# Editing a nanobody against microsporidian LSm1

Our target is the U6 snRNA-associated Sm-like protein LSm1, from Microsporidia.

Here is its sequence: MASGDFDDTRDYEKYLEQEVVVMLRDGRYLYGVMKSFDQFNSVTLDGVIERIFHDTRYAERRHELFIIRGENITMIGLSPPDVEEGLEQADFWALKNEILGL

And here is our starting nanobody, numbered sequentially along the chain: EVQLLESGGGEVQPGGSLRLSCAASGFTVSDYIMSWYRQAPGKQREWVSTIDDGGGTFYAESVKGRFTISRDNAKNTLYLQMSSLRAEDTAVYYCAKGAVKPGGGEFTEDSLDYWGQGTLVTVKP

Computed backbone of the complex, before any changes:
């Protein structure tokens, strides 16, 4: 097979030390500063806000360090952590349990 | 009882090398995410490196290419091989144990439940 599986990660270099949003395959959003990445597109974020969204509500919790393997990342972009107007904040664990059907 | 005991710290010239060890008891190191952190005097504790339970390794950008995290399962010991040491690497180095692998394929600092007492590394000016 020719190549695509070994895509060049040089595009991630522009994100180093920048505020980013990382969209995960499980629907979570991570906002933070990118501190490193590797050849498999795994990413290290600092000062992280983890967000989940359901209907018109969102919830968040904070982490100092968050490491994500590249296979779980859908998209990365430059973004400050601002929340879209009109969304109501909920308790993180209550909203997560609601999403999971507990 | 979980215990983590760091050793291998000391004084070293710039450009020198040291290997830090973290001897673990009460759990099997290969079953957990393990990390190294460091704290310079008057500064906040800083992440250095992590090895996950599958053997994947992660490094802070400031140490990438100079430090290598590894483990020896027969000795139940975590290592940090440090080379090309610089004055800014001077710090107390701590090893830390993850509580549970959170969700597979990710690691957060919240999941660290035990910390060692630290070993001092001093890189001479």
């Amino acid at each position: 097979m020719a190549s695509g599986d070994f895509d060049d990660t040089r595009d991630y270099e522009k994100y180093l030390e920048q505020e980013v949003v990382v969209m995960l395959r499980d629907g979570r959003y991570l906002y933070g500063v990118m501190k490193s990445f590797d050849q498999f597109n795994s990413v290290t974020l600092d000062g992280v806000i983890e967000r989940i969204f359901h209907d018109t509500r969102y919830a968040e919790r904070r982490h100092e360090l968050f490491i994500i393997r590249g296979e779980n990342i859908t998209m990365i972009g430059l973004s400050p952590p601002d929340v879209e107007e009109g969304l109501e904040q909920a308790d993180f664990w209550a909203l997560k349990n609601e999403i999971l059907g507990l | 009882e979980v215990q983590l005991l760091e050793s291998g710290g000391g004084e070293v010239q710039p450009g020198g090398s040291l290997r830090l060890s973290c001897a673990a008891s009460g759990f099997t190191v290969s079953d957990y995410i393990m990390s190294w952190y460091r704290q310079a005097p008057g500064k906040q504790r800083e992440w250095v490196s992590t090895i996950d339970d599958g053997g994947g390794t992660f490094y802070a950008e400031s140490v990438k290419g100079r430090f290598t995290i590894s483990r020896d399962n027969a000795k139940n010991t975590l290592y940090l091989q440090m080379s090309s040491l610089r004055a800014e690497d001077t710090a107390v180095y701590y090893c830390a144990k993850g509580a549970v692998k959170p969700g597979g394929g990710e690691f957060t600092e919240d999941s660290l439940d035990y910390w060692g007492q630290g070993t001092l590394v001093t890189v001479k000016p």

Every structure we discuss, and every effect on binding, comes from computation rather than from an experiment.

## 1. E106D and F107R

Relative to the parent, meaning our best design so far, the CDR3 edits E106D and F107R make the nanobody a poorer predicted binder. One shortens an acidic side chain, and the other trades an aromatic ring for a positive charge. Neither design can be placed reliably on the target, so we have no contacts to explain the difference. We keep the starting sequence.

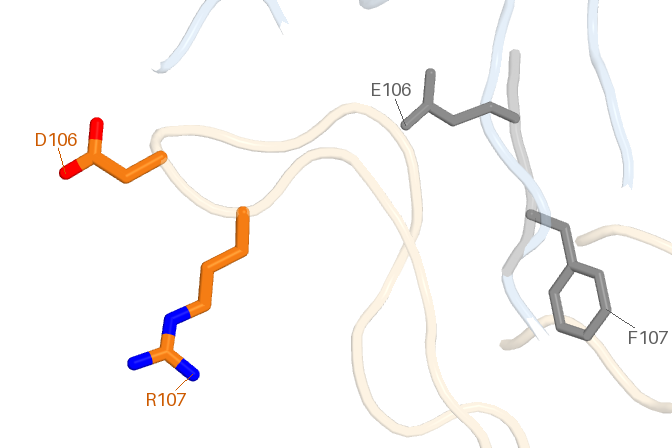
E106D and F107R, with the old binder laid onto the new pose; old side chains are gray, new ones orange, and target residues, when close enough to draw, blue. Here and below, any dashes link polar atoms that lie close in one sampled model; the description keeps to bonds found in a majority of the models.

## 2. G105L and S111D

G105L with S111D, again in CDR3: probably a better binder, says the model. We now have a credible pose. L105 makes a backbone-to-backbone hydrogen bond with target R69 and rests against R69, E71 and N72, while D111 finds no lasting partner. Leucine offers more surface and less flexibility than glycine, which may help settle the loop, but we cannot separate the two edits. This mutant becomes the parent.

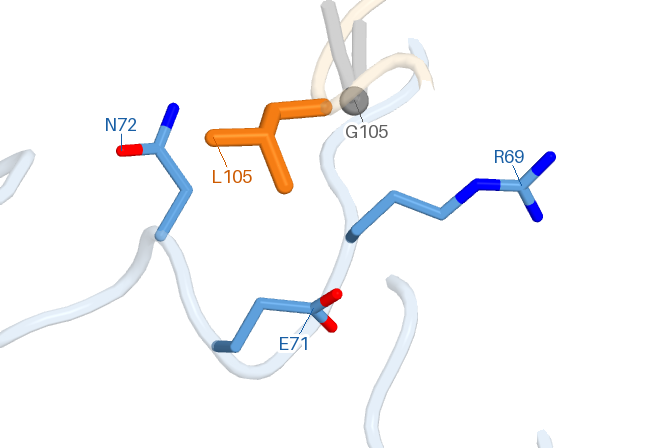
G105L beside target R69, E71 and N72.

## 3. G104F and E109N

Due to G104F and E109N, the predicted interaction is undermined. F104 keeps the glycine's backbone hydrogen bond to target R69 and adds packing there, but the binder's L105 loses its own packing on that arginine. N109 exchanges contact with target H63 for a hydrogen bond to E64. Perhaps the new contacts are worth less than those they replace. The parent stays.

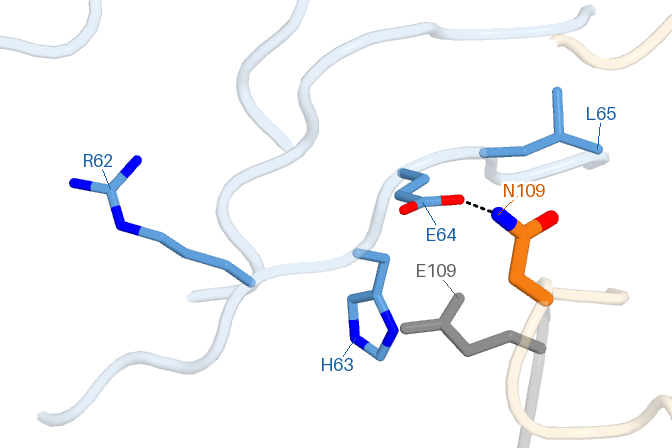
E109N with target R62, H63, E64 and L65.

## 4. E106I, F107L and D110E

Introducing E106I, F107L and D110E sharply decreases the predicted affinity, and the pose becomes uncertain. Consider what the parent has here. Its E106 forms a salt bridge with target R28 and lies against F66. Its F107 packs against target I67 and pairs with that residue's backbone, and its D110 forms a salt bridge with target R61. Isoleucine cannot replace a charge pair, which is one plausible cost, though any of the three edits could contribute.

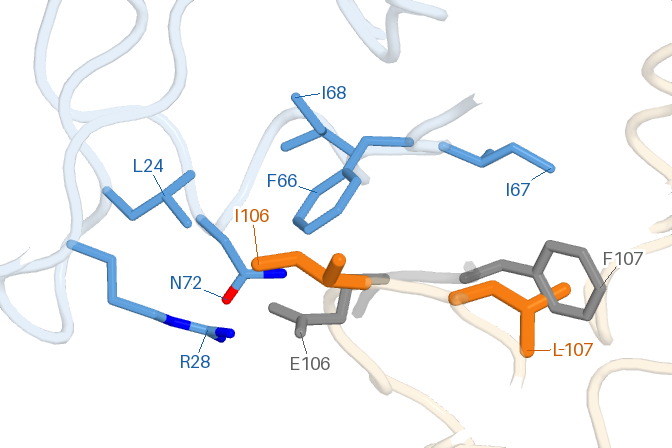
E106I and F107L among target L24, R28, F66, I67, I68 and N72.

## 5. D52Y and E106Y

We try D52Y in CDR2 with E106Y in CDR3, and binding drops steeply, per the model. The parent's D52 sits near the like charge of target D38, but it also forms a salt bridge with R69, just as the binder's E106 does with target R28. Both acids become bulky, neutral rings. Lost charge pairing or crowding could be responsible, and without a dependable pose we cannot tell which.

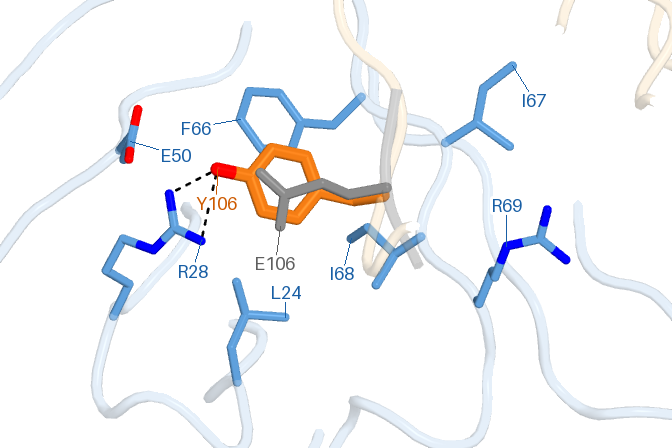
E106Y with surrounding target residues, including R28, F66 and R69.

## 6. D52T and F58V

Now we evaluate D52T and F58V, both in CDR2, and the result is a tighter predicted binder than the parent. T52 gives up the salt bridge to target R69, but it hydrogen-bonds to D38, where aspartate faced a like charge, and packs against I67. The smaller V58 keeps target T44 and exchanges I67 for K35.

The neighbors respond too. The binder's I33 now meets target I67 and its T50 meets target L65, although its D53 comes near the charge of target D38. Small side chains may let this face sit more snugly. We carry both edits forward, without knowing how to divide the credit.

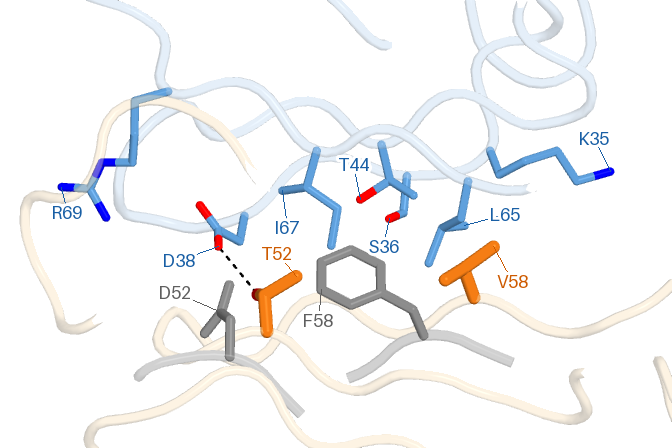
D52T and F58V with target K35, S36, D38, T44, L65, I67 and R69.

## 7. K101R, G104A and D113G

Relative to our new parent, K101R, G104A and D113G make a poorer binder in the model. Of these CDR3 positions, 101 and 113 have no persistent contact before or after, and 104 only grazes target R69 as either glycine or alanine. The contacts do not explain the loss.

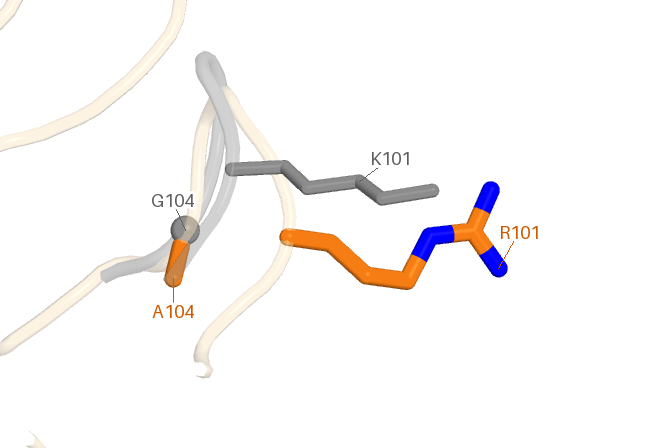
G104A and K101R, with no target residue near enough to draw.

## 8. A99S, G104A and D113G

A99S together with G104A and D113G: probably a neutral change in predicted binding. Positions 99 and 113 do not engage the target in either design. A104 makes a backbone hydrogen bond to target R69, and the binder's L105 regains its packing there. Notice that added contacts need not bring a net gain. We keep the parent.

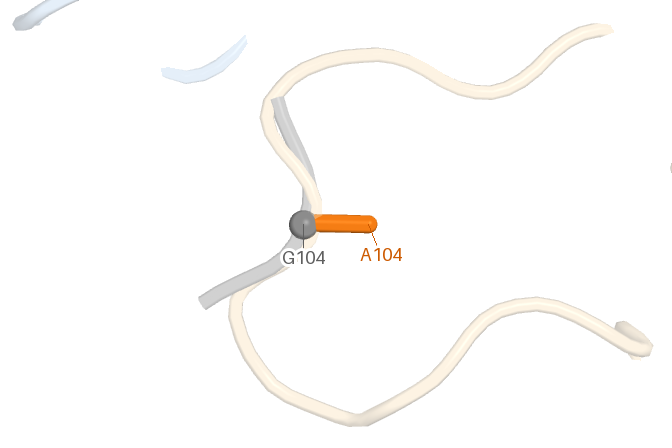
G104A in mutant 8, with no target residue in drawing range.

## 9. G104A and D113G

With just G104A and D113G, the modelled interaction is undermined. A104 again hydrogen-bonds through its backbone to target R69, and G113 has no regular partner, so the contacts offer no clear cause. Comparison with mutant 8 suggests that A99S offsets the cost of this pair, perhaps through the shape of the loop.

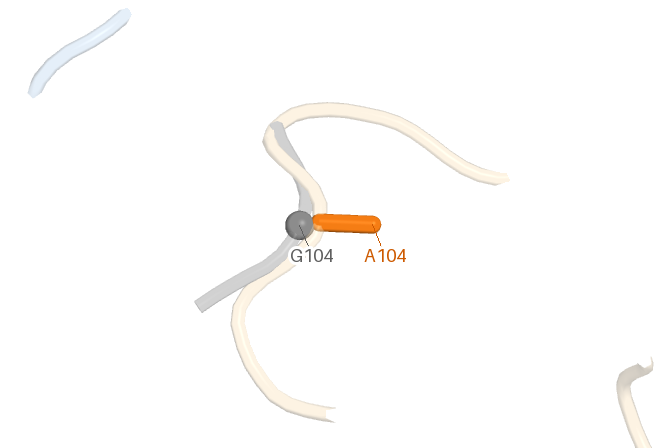
G104A in mutant 9, with no target residue close enough to show.

## 10. D53Q, L105N and T108Q

Introducing D53Q, L105N and T108Q greatly decreases the computed affinity. Q53 loses the salt bridge to target R69 and merely brushes D38, F40 and R69. N105 keeps its backbone bond and its contact with target N72, but lets go of E71. Q108 still lies against target F66 and hydrogen-bonds to H63 instead of packing there.

Elsewhere, the binder's T50 loses target L65, and its E109 loses a hydrogen bond to the backbone of target E64. With losses across both loops, we cannot blame one edit.

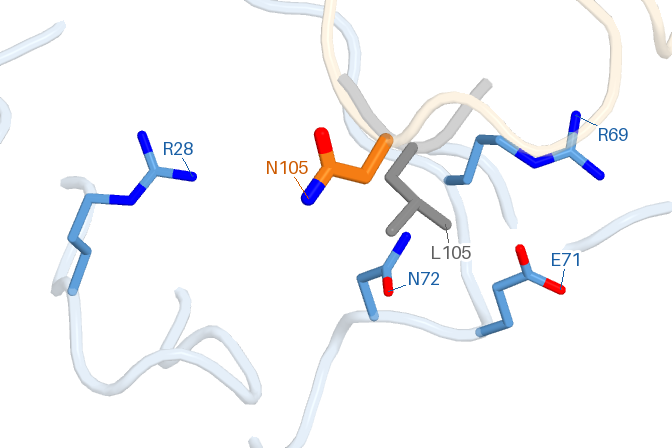
L105N with target R28, R69, E71 and N72.

## 11. V58F, L105I and T108S

We try V58F, L105I and T108S, and modelled binding falls a long way, leaving no trustworthy pose. In the parent, V58 rests on target K35 and T44, L105 on target E71 and N72, and T108 on target H63 and F66. Restoring a ring, moving a branch and removing a methyl group may sound modest, but together they could disturb three separate patches of packing.

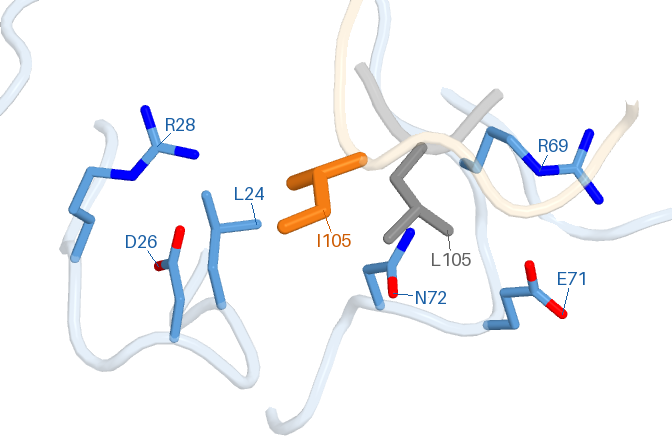
L105I with target L24, D26, R28, R69, E71 and N72.

## 12. T57L and E109N

Here we evaluate T57L with E109N, and we get a looser predicted binder than the parent. Position 57, in CDR2, only skims the target either way. The parent's E109, despite the like charge of target E64, packs against H63 and E64 and hydrogen-bonds to the backbones of E64 and L65. The shorter N109 retains only the bond to L65. Glutamate's reach probably matters, although T57L may share the blame.

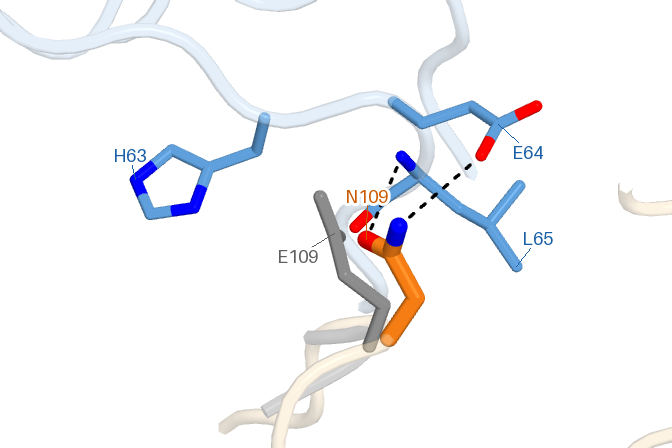
E109N beside target H63, E64 and L65.

## 13. V58I and L105Q

Compared with the parent, V58I and L105Q give what we expect to be a poorer binder. I58 holds on to target T44 but loses K35. Q105 keeps the backbone bond to target R69 and adds a hydrogen bond to N72, yet, like asparagine, it no longer packs against E71. The binder's T52 also loses its bond to target D38, while its D53 escapes that residue's charge. The gains apparently fail to cover the losses.

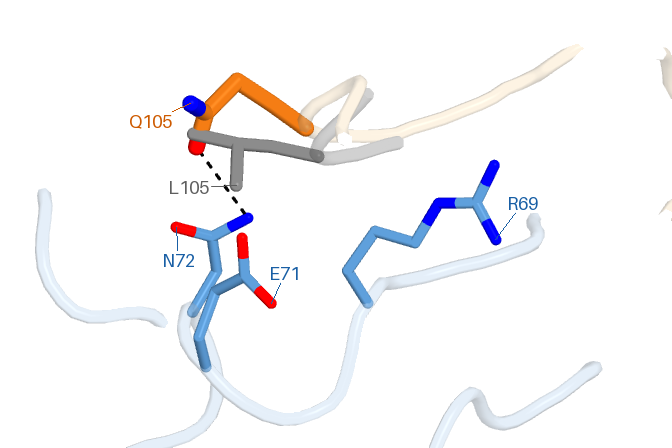
L105Q beside target R69, E71 and N72.

## 14. L105Y, F107R and E109K

L105Y, F107R and E109K together: probably a far worse binder, by prediction. This mutant has no convincing placement, so we reason from the parent, where L105, F107 and E109 all hydrogen-bond to the target's backbone. We have enlarged the leucine, put a charge where phenylalanine covers the hydrophobic target I67, and reversed the charge at 109. Any of these might unseat the loop.

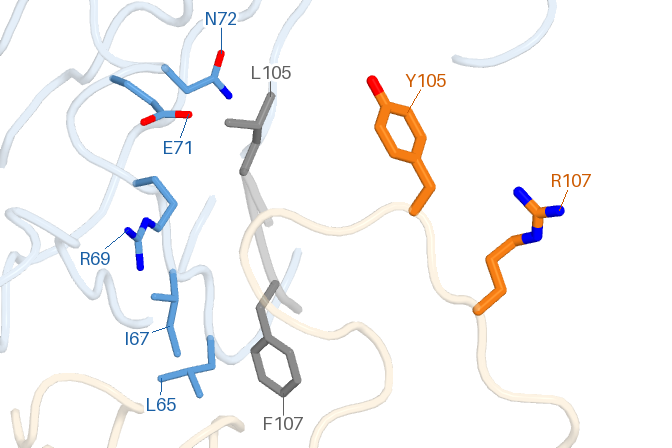
L105Y and F107R laid onto the parent's pose, with target L65, I67, R69, E71 and N72.

## 15. D53G and G103S

Due to D53G and G103S, the computed interaction is weakened. Glycine at 53 removes the charge near target D38, but also the salt bridge to R69, and the binder's T52 loses its hydrogen bond to D38. In CDR3, S103 lacks even the glycine's faint contact with target R69. Taken with mutant 10, this suggests that D53 earns its place despite its acidic neighbor.

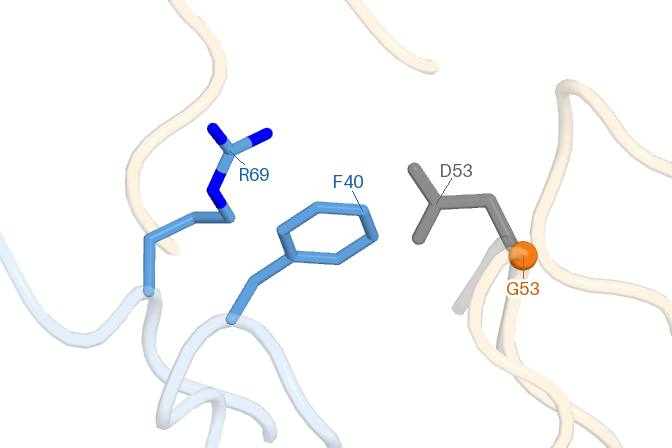
D53G with target F40 and R69.

## 16. G54E and L105S

Introducing G54E and L105S decreases the expected affinity. In CDR2, E54 gains packing against target F40 and a salt bridge with R69, but gives up the glycine's backbone bond to D38. S105 keeps its backbone bond and target N72, while losing E71. The binder's I33 and T50 lose their packing, and its T52 loses the bond to target D38. The new salt bridge may come at the price of the surrounding fit.

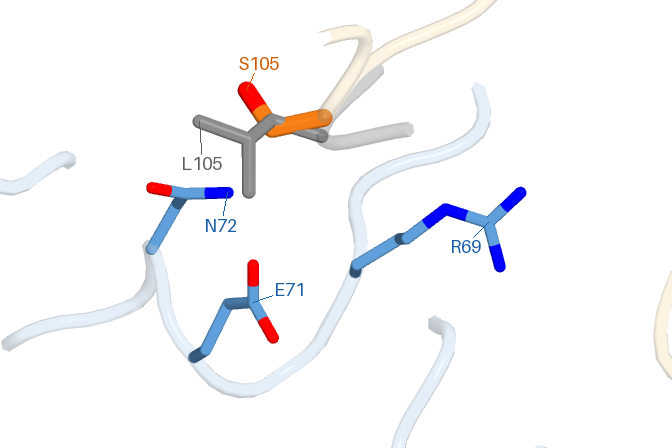
L105S beside target R69, E71 and N72.

## 17. G98S, G104A and D113G

We try G98S, G104A and D113G, and binding rises substantially, per the model. Positions 98 and 113 have no sustained target contact before or after, and 104 still only grazes target R69, so the contacts do not explain the gain. But recall mutant 9, which differs only in lacking G98S and fares worse than the parent. In this background, then, G98S makes the difference, possibly by restricting the base of CDR3 to a useful shape. We keep all three edits.

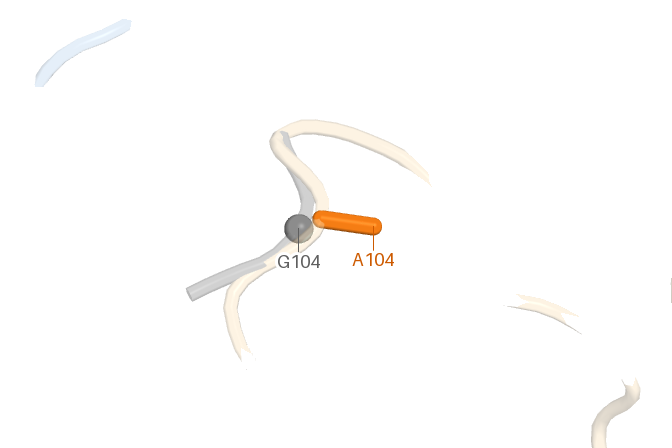
G104A in mutant 17, with no target residue near enough to draw.

## What this target wants from a binder

Mutant 17 is our best design, carrying D52T, F58V, G98S, G104A, L105 from the G105L edit, S111D and D113G. It is predicted to bind far better than the start, with moderate confidence in the interface.

Here is its sequence: EVQLLESGGGEVQPGGSLRLSCAASGFTVSDYIMSWYRQAPGKQREWVSTITDGGGTVYAESVKGRFTISRDNAKNTLYLQMSSLRAEDTAVYYCAKSAVKPGALEFTEDDLGYWGQGTLVTVKP

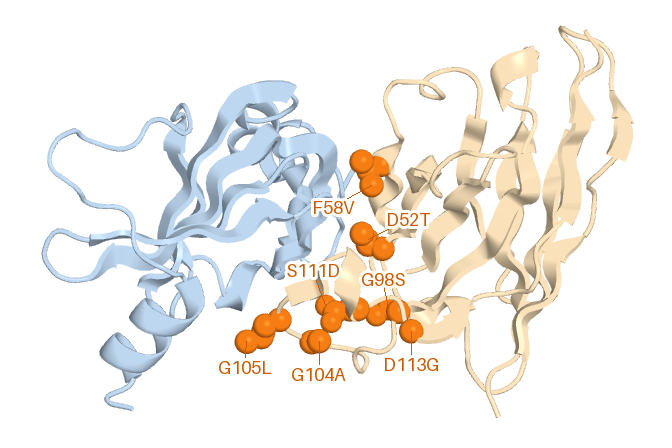
The whole final complex, with the target pale blue, the binder pale orange and side chains that differ from the start as orange spheres.

The predictions favor a CDR3 that runs along the target from H63 to N72, with binder positions 105 and 107 pairing with the backbones of target R69 and I67. They favor leucine at 105 against target E71 and N72, glutamate at 106 for R28, and phenylalanine at 107 over I67. Threonine at 108 fits target H63 and F66, and glutamate at 109 reaches the backbones of E64 and L65. Away from the contacts, serine at 98 helps in the company of A104 and G113.

In CDR2, they favor compact side chains: threonine at 52 and glycine at 54 to hydrogen-bond with target D38, aspartate at 53 for R69, and valine at 58 against K35 and T44. Unedited binder residues complete the modelled interface, with I33 on target I67, W47 and T50 on target L65, and E61 and K64 forming salt bridges with target K35 and E17, respectively.

Because the edits come in groups, these preferences are largely inferences. With that caution, the predictions argue against removing the acids that face the target's arginines, putting a positive charge at 107, enlarging 58, or trading the leucine at 105 for a polar side chain.